# A nanobody against a bacterial four-helix bundle protein

The starting design was a nanobody that sat with all three CDR loops against a bacterial four-helix bundle protein. Nothing was assayed: every structure and every effect on binding was computed.

Target sequence: MDAWKEAMGLAESVYHSTRGYPVAERYGLTAQMRRAAISVPANIAEGFARRSSKELLQFLSIGAGSLSELDTLVELSSRLGLLEDVAELSRRVDRTSGLVMGLAASIERRVR

Starting nanobody: EVQLVESGGGLVQAGGSLRLSCVASGITLKDNFLAWYRQPPGNERDWVATIVLDVANYADSVKGRFTVSRDNAKNTLYLQMNSLEPEDTATYYCWDDDNEIWGQGTLVTVSS

Predicted structure:
Amino acid sequence: MDAWKEAMGLAESVYHSTRGYPVAERYGLTAQMRRAAISVPANIAEGFARRSSKELLQFLSIGAGSLSELDTLVELSSRLGLLEDVAELSRRVDRTSGLVMGLAASIERRVR
Amino acid sequence: EVQLVESGGGLVQAGGSLRLSCVASGITLKDNFLAWYRQPPGNERDWVATIVLDVANYADSVKGRFTVSRDNAKNTLYLQMNSLEPEDTATYYCWDDDNEIWGQGTLVTVSS
Repeated sequence: MDAWKEAMGLAESVYHSTRGYPVAERYGLTAQMRRAAISVPANIAEGFARRSSKELLQFLSIGAGSLSELDTLVELSSRLGLLEDVAELSRRVDRTSGLVMGLAASIERRVR
Repeated sequence: EVQLVESGGGLVQAGGSLRLSCVASGITLKDNFLAWYRQPPGNERDWVATIVLDVANYADSVKGRFTVSRDNAKNTLYLQMNSLEPEDTATYYCWDDDNEIWGQGTLVTVSS
């Protein structure tokens, strides 16, 4: 499933990109970004394990919220000079968001 | 008019196999959130399996024995049931969660 695979790749990228963050951020920005990143593929997987399209949509919505949070934290990291490759990480966030929102929209058009 | 029509039920000895079919008319099953449920005599309708896109999930009682699949060209949902046990005796229903439509059911009786 494309959305899940892209979300896993994004989470991996967030872990790699935050490895060099200051130790002072271990329980701050580093932890918050990693938590948001993990939440995306976890919620996609949970939604597909549920028993209805309505439940699937609820979990995709939670995943989309985590992507919005992550997008904000990537921007903040850029402004603080903490990220080496802001453009690549931003592209992965955008691509994952597009896949999650596209999937949710497709399901929403079919559900009454 | 929109319908789901199950077939393939019958009497089978324990250890045997059956394949159930659920043919849709008036709607397309393609990407829908589809499920099989079963209702044992005198009991509530129980979840058996779901499939959405390429992701399938199963009740613990049928894992490894039952397989759900979909043939989009035939607009048909299948349930392959292997290693049948008397406890699998029930009326089996297909469910399209997106359209909120039940089939009429097909009876499976497993004799010891």

Numbering runs sequentially along each chain, not by an antibody scheme. In the binder's CDR2, V52, L53 and V55 gathered around target F48, while N57 hydrogen-bonded to its backbone. F33 of CDR1 lay across target R50 to S53 and L56, and framework W47 rested on target R51. In CDR3, D97 and D98 both hydrogen-bonded to target S53. Near the target's C terminus, R110 formed a salt bridge with binder D98 and hydrogen bonds with binder N32 and the backbone of D31.

Each trial began from the running best, and its mutations were kept only if they improved on it.

## The target's central loop and C-terminal tail

Trial 1 changed T to I at position 50 and D to L at position 97. The running best was predicted to remain by far the better binder. Binder T50 had only grazed target R50 and R51, whereas D97 had touched S52 and hydrogen-bonded to the S53 backbone. A leucine side chain cannot make that bond, a plausible cost, although the variant gave no reliable pose to inspect.

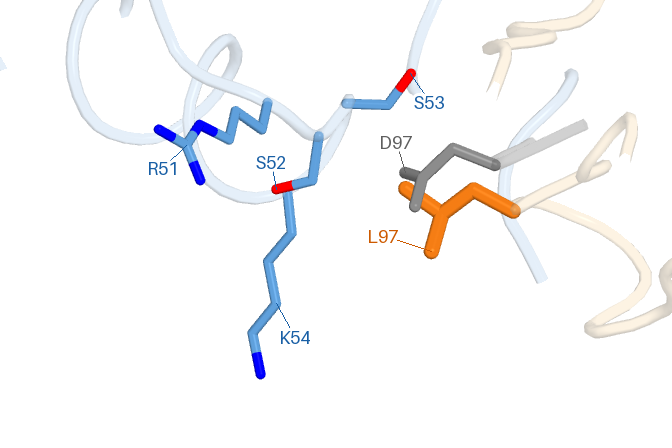
D to L at position 97, overlaid on the earlier pose, with the old side chain gray, the new one orange and target R51 to K54 blue. The close-ups each come from a single predicted structure, whose polar contacts are dashed; some don't hold up in repeat predictions, and the text doesn't count them.

Trial 2 changed N to D at position 32 and D to T at position 98. This binder was expected to bind more avidly, and it became the running best. The salt bridge to target R110 moved from CDR3 to CDR1: D32 formed it in place of the asparagine's hydrogen bond, while T98 left R110 and S53 to lie against target I107. The backbone bond to R110 passed from binder D31 to T28, D31 met target S106, and binder V52 reached target L56. Keeping a charge partner for the arginine while adding nonpolar contact may explain the gain, though neither mutation was tested alone.

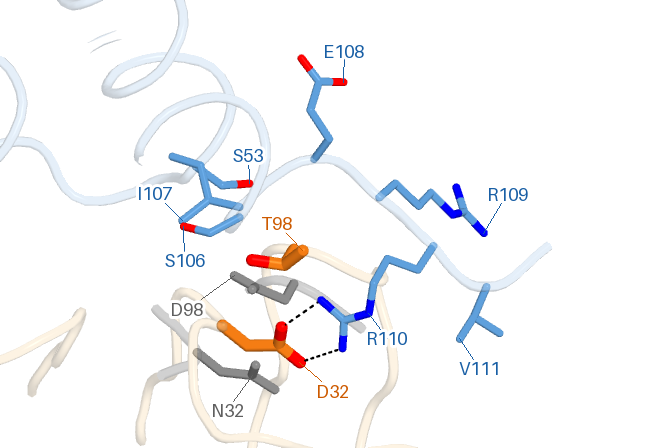
N to D at position 32 and D to T at position 98, with target S53, I107 and R110.

Trial 3 changed L to I at position 53 and T to V at position 98. The variant was predicted to bind far less strongly. Binder I53 kept target L103 but lost F48, and V98 touched target R110 instead of I107. Binder D97 lost a backbone bond to S53, and N99 lost its bonds to the target's tail. Altered branching and a missing hydroxyl were apparently enough, together, to disturb neighbouring contacts.

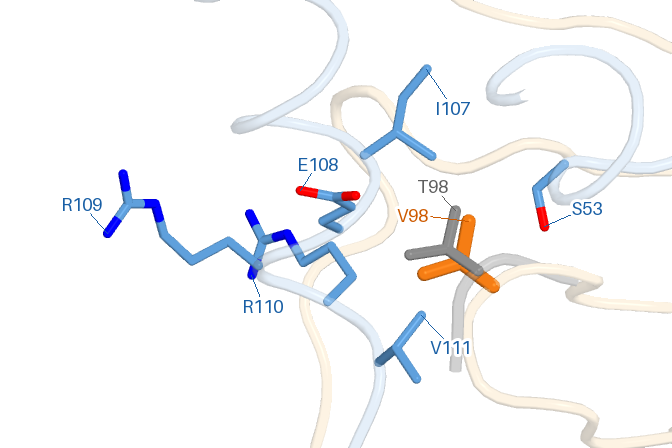
T to V at position 98, with target S53 and I107 to V111.

## The patch around target F48 and the flanking loops

Trial 4 changed V to T at position 55 and N to S at position 99. The modelled interface was far worse than that of the running best, with no dependable pose. Threonine put a hydroxyl where valine had met the ring of target F48. Serine may also have been too short to reproduce the bonds from N99 to the backbone of target R110 and V111.

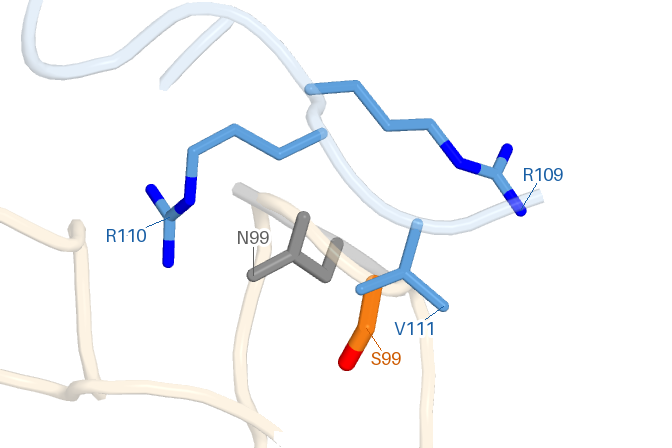
N to S at position 99, overlaid on the earlier pose beside target R109 to V111.

Trial 5 changed D to S at position 31 and V to W at position 52. With these mutations, the computed complex weakened greatly and its arrangement became uncertain. Binder D31 had rested on target S106, and V52 against F48 and L56. Tryptophan may have been too bulky for a site that suited valine.

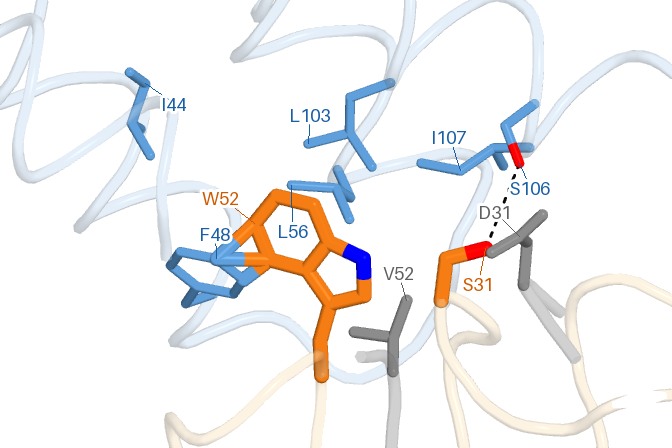
D to S at position 31 and V to W at position 52, with target F48, L56 and S106.

Trial 6 changed N to D at position 57 and D to N at position 97. The prediction left the running best far ahead, and the variant could not be placed reliably. Both swaps preserved size but altered charge and hydrogen bonding. Aspartate lacks the donor that N57 may have offered the target's F48 backbone, and asparagine may have been a poorer partner for target S53, which D97 had held by both side chain and backbone.

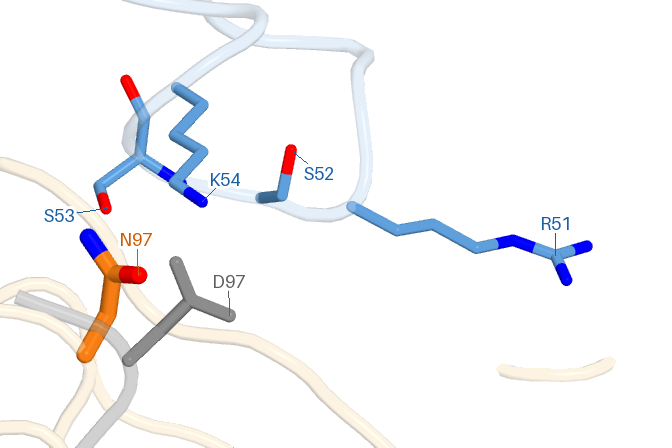
D to N at position 97, overlaid on the earlier pose beside target R51 to K54.

Trial 7 changed N to Q at position 57 and T to D at position 98. This binder was expected to bind much less avidly, and no clear pose emerged. Glutamine's extra length may have spoiled the bond to target F48. Aspartate at 98, the starting residue, probably suited the nonpolar target I107 less well than threonine.

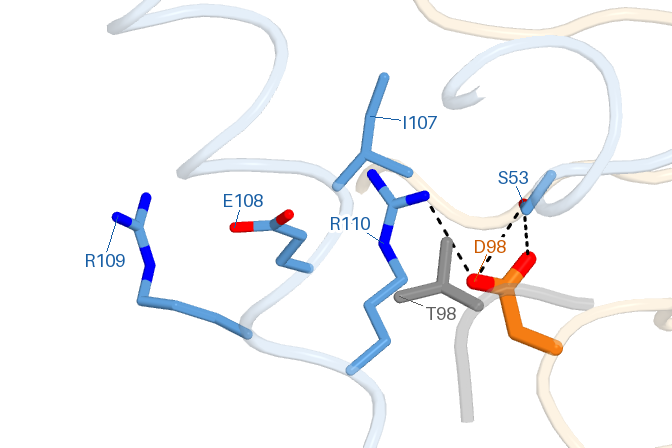
T to D at position 98, with target S53 and I107 to R110.

Trial 8 changed I to L at position 27 and V to Y at position 52. The variant was modelled as binding far less strongly. L27 lost the isoleucine's faint touch on target V111. Y52 kept target F48 and L56 and added I107, while binder N57 and T98 gained contacts with A49 and R110, respectively. However, binder T28 lost its bond to R110, D31 left S106, and L53 left L103. The larger ring may have gained contact by displacing its neighbours.

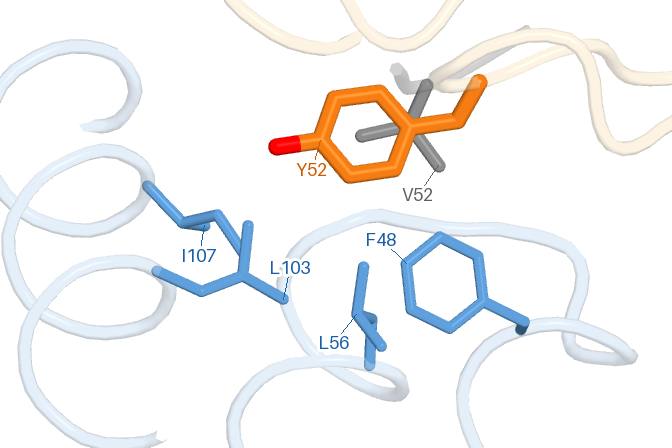
V to Y at position 52, with target F48, L56, L103 and I107.

Trial 9 changed N to M at position 57 and T to Q at position 98. The predicted interface was much worse than that of the running best, and its geometry was unresolved. Methionine has no amide to bond with the target's F48 backbone, and glutamine was perhaps too long and polar to replace threonine against target I107.

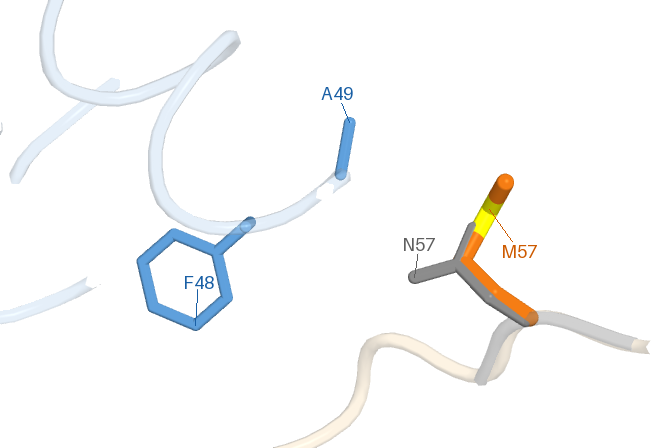
N to M at position 57, overlaid on the earlier pose beside target F48 and A49.

Trial 10 changed D to N at position 31 and N to V at position 57. Owing to this pair, the modelled complex weakened sharply, leaving no trustworthy pose. The first mutation removed a charge beside target S106, and the second removed the amide that bonded to F48. Every replacement of N57 had fared badly, though always alongside another mutation.

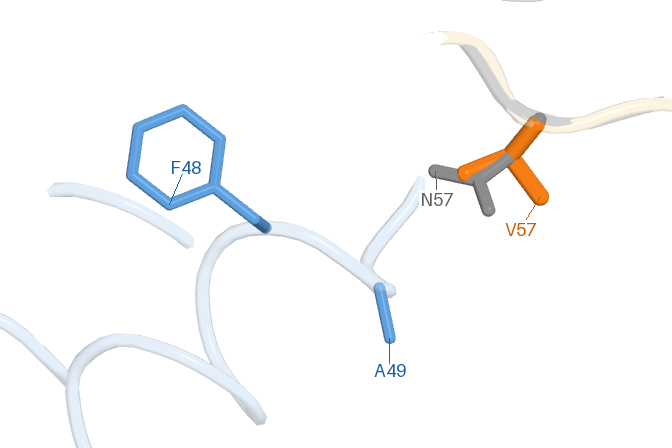
N to V at position 57, overlaid on the earlier pose beside target F48 and A49.

## CDR1 and the acidic residues of CDR3

Trial 11 changed D to Y at position 32 and F to D at position 33. The running best stayed the far better binder in the prediction, and the variant found no convincing placement. The pair removed both the charge partner of target R110 and the ring that covered target R51 to S53 and L56. Moving the acid one position along apparently did not compensate.

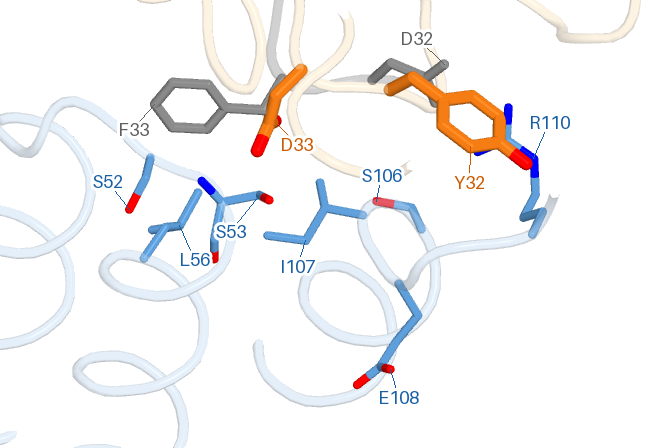
D to Y at position 32 and F to D at position 33, overlaid on the earlier pose beside target S52, S53, L56 and R110.

Trial 12 changed F to L at position 33 and E to N at position 100. This binder was expected to bind far less avidly, with its pose in doubt. Binder E100 had formed salt bridges with target K54 and R109, which neutral asparagine cannot do. Leucine stayed hydrophobic but may have lacked the breadth of the F33 ring.

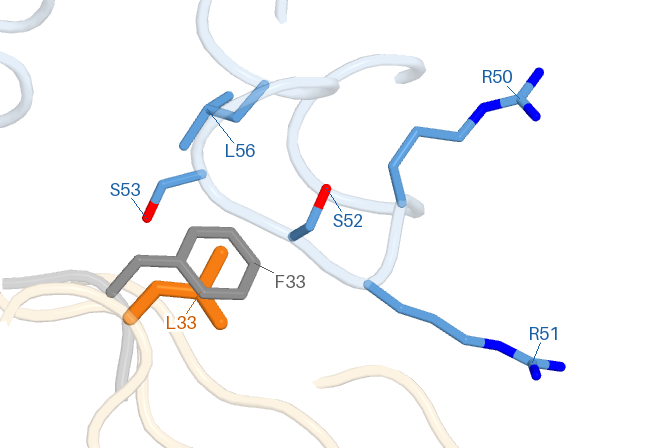
F to L at position 33, with target R50 to S53 and L56.

Trial 13 changed T to R at position 28 and L to F at position 29. The variant was predicted to bind more strongly and became the running best. R28 kept the backbone hydrogen bond to target R110, and F29 added another where leucine had made no lasting contact. Because both bonds came from the binder's main chain, the new side chains may have helped indirectly, by shaping CDR1.

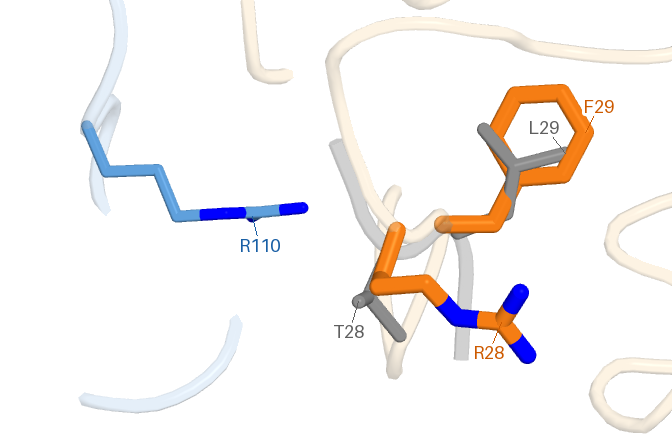
T to R at position 28 and L to F at position 29, with target R110.

Trial 14 changed D to G at position 97 and E to D at position 100. The computed interface was far worse than that of the new running best, without a settled pose. Glycine removed the side chain that engaged target S53 and probably loosened CDR3. D100 kept its charge but may have fallen short of target K54 and R109.

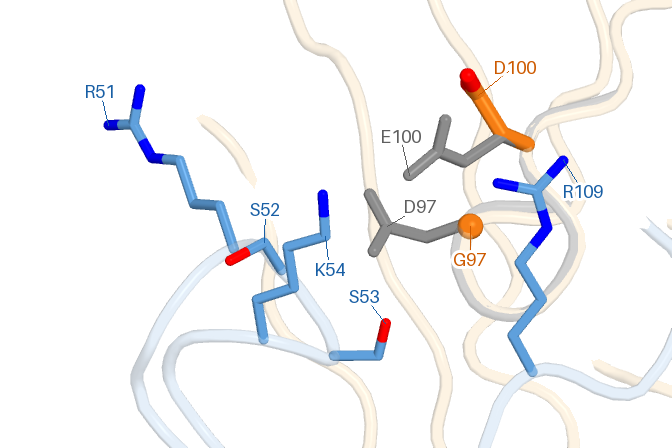
D to G at position 97 and E to D at position 100, overlaid on the earlier pose beside target S52, S53, K54 and R109.

## The target's surface from L103 to R110

Trial 15 changed F to W at position 33 and L to Y at position 53. With these mutations, the predicted complex weakened greatly and could not be positioned with confidence. Binder F33 had covered the target's central loop, and L53 had spanned target F48 and L103. Either larger side chain could have crowded its site.

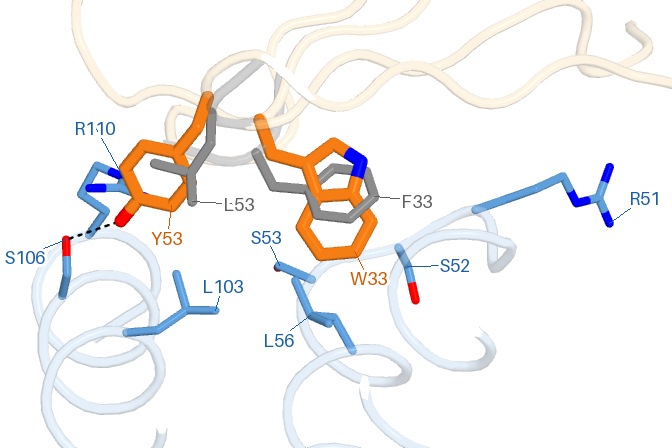
F to W at position 33 and L to Y at position 53, with target R51 to S53, L56 and L103.

Trial 16 changed F to L at position 29 and D to Y at position 32. The running best was predicted to bind far better, and the variant's pose was unreliable. Leucine at 29 had been compatible with a defined pose earlier, so suspicion fell mainly on replacing the D32 salt bridge to target R110 with a bulky neutral ring.

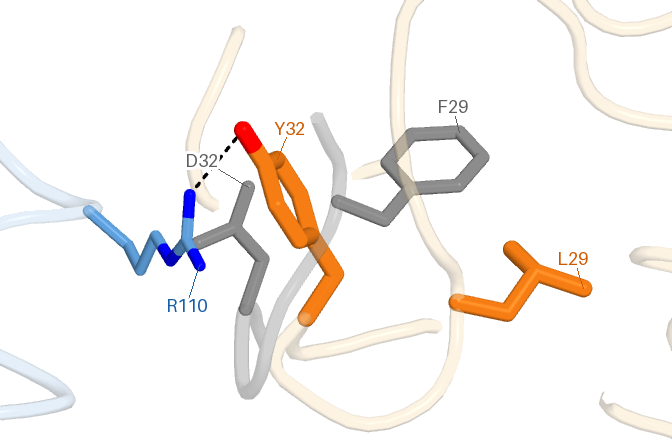
F to L at position 29 and D to Y at position 32, with target R110.

Trial 17 changed F to E at position 29 and T to W at position 98. This binder was expected to bind much less avidly, and no credible pose showed why. Glutamate might have altered the backbone approach to target R110, or tryptophan might have been too large beside target I107.

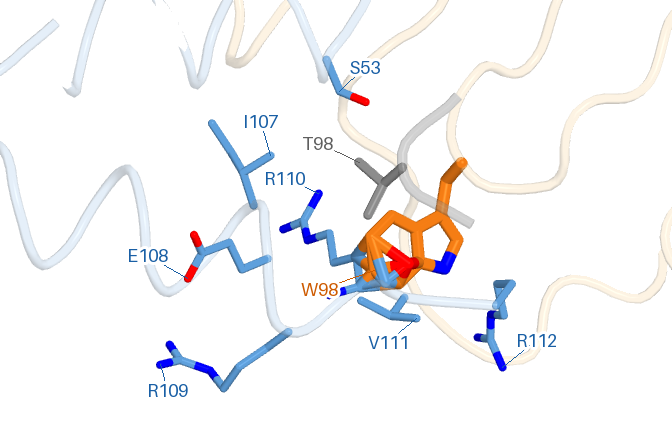
T to W at position 98, with target S53 and I107 to R112.

Trial 18 changed D to Q at position 32 and L to M at position 53. The variant was computed to bind far less strongly. M53 retained target F48 and L103, but Q32 merely lay against R110 with no salt bridge. The backbone bonds from binder R28 and F29 to R110 disappeared, as did that from D97 to S53, although D31 gained a hydrogen bond to target S106. This suggested that the charge of D32 helped hold R110 in place for the rest of CDR1.

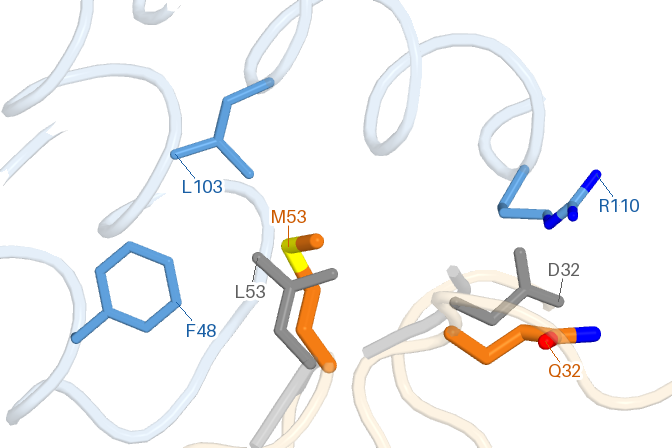
D to Q at position 32 and L to M at position 53, with target F48, L103 and R110.

## The whole interface

The best design came from trial 13 and carried T to R at position 28, L to F at position 29, N to D at position 32 and D to T at position 98. It was predicted to bind far better than the start, with a confidently modelled interface.

Final nanobody: EVQLVESGGGLVQAGGSLRLSCVASGIRFKDDFLAWYRQPPGNERDWVATIVLDVANYADSVKGRFTVSRDNAKNTLYLQMNSLEPEDTATYYCWDDTNEIWGQGTLVTVSS

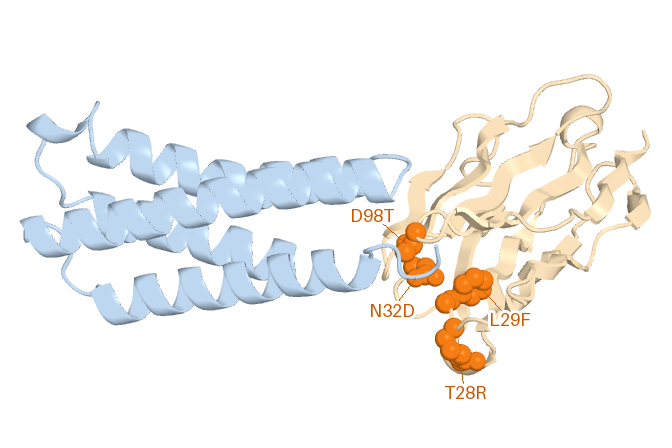
The final complex, with the target pale blue, the binder pale orange and side chains that differ from the start as orange spheres.

Because mutations came in pairs, preferences at single positions remain inferences. At the target's tail, the predictions favored a binder that held R110 with an aspartate at 32 and the backbone of residues 28 and 29, best modelled as arginine and phenylalanine. Around target F48, they favored modest aliphatic side chains at binder 52, 53 and 55, with asparagine at 57 for the backbone bond. Phenylalanine at 33 suited the target's central loop. In CDR3, they favored aspartate at 97 for target S53, threonine at 98 against I107, asparagine at 99 for the tail's backbone, and glutamate at 100 to reach K54 and R109.

The predictions argued against neutralizing binder position 32, replacing F33 or N57, shortening the polar side chains of CDR3, or placing large aromatics at 52, 53 or 98. Even conservative pairs fared badly, suggesting that this target rewards exact length, branching and hydrogen-bonding pattern.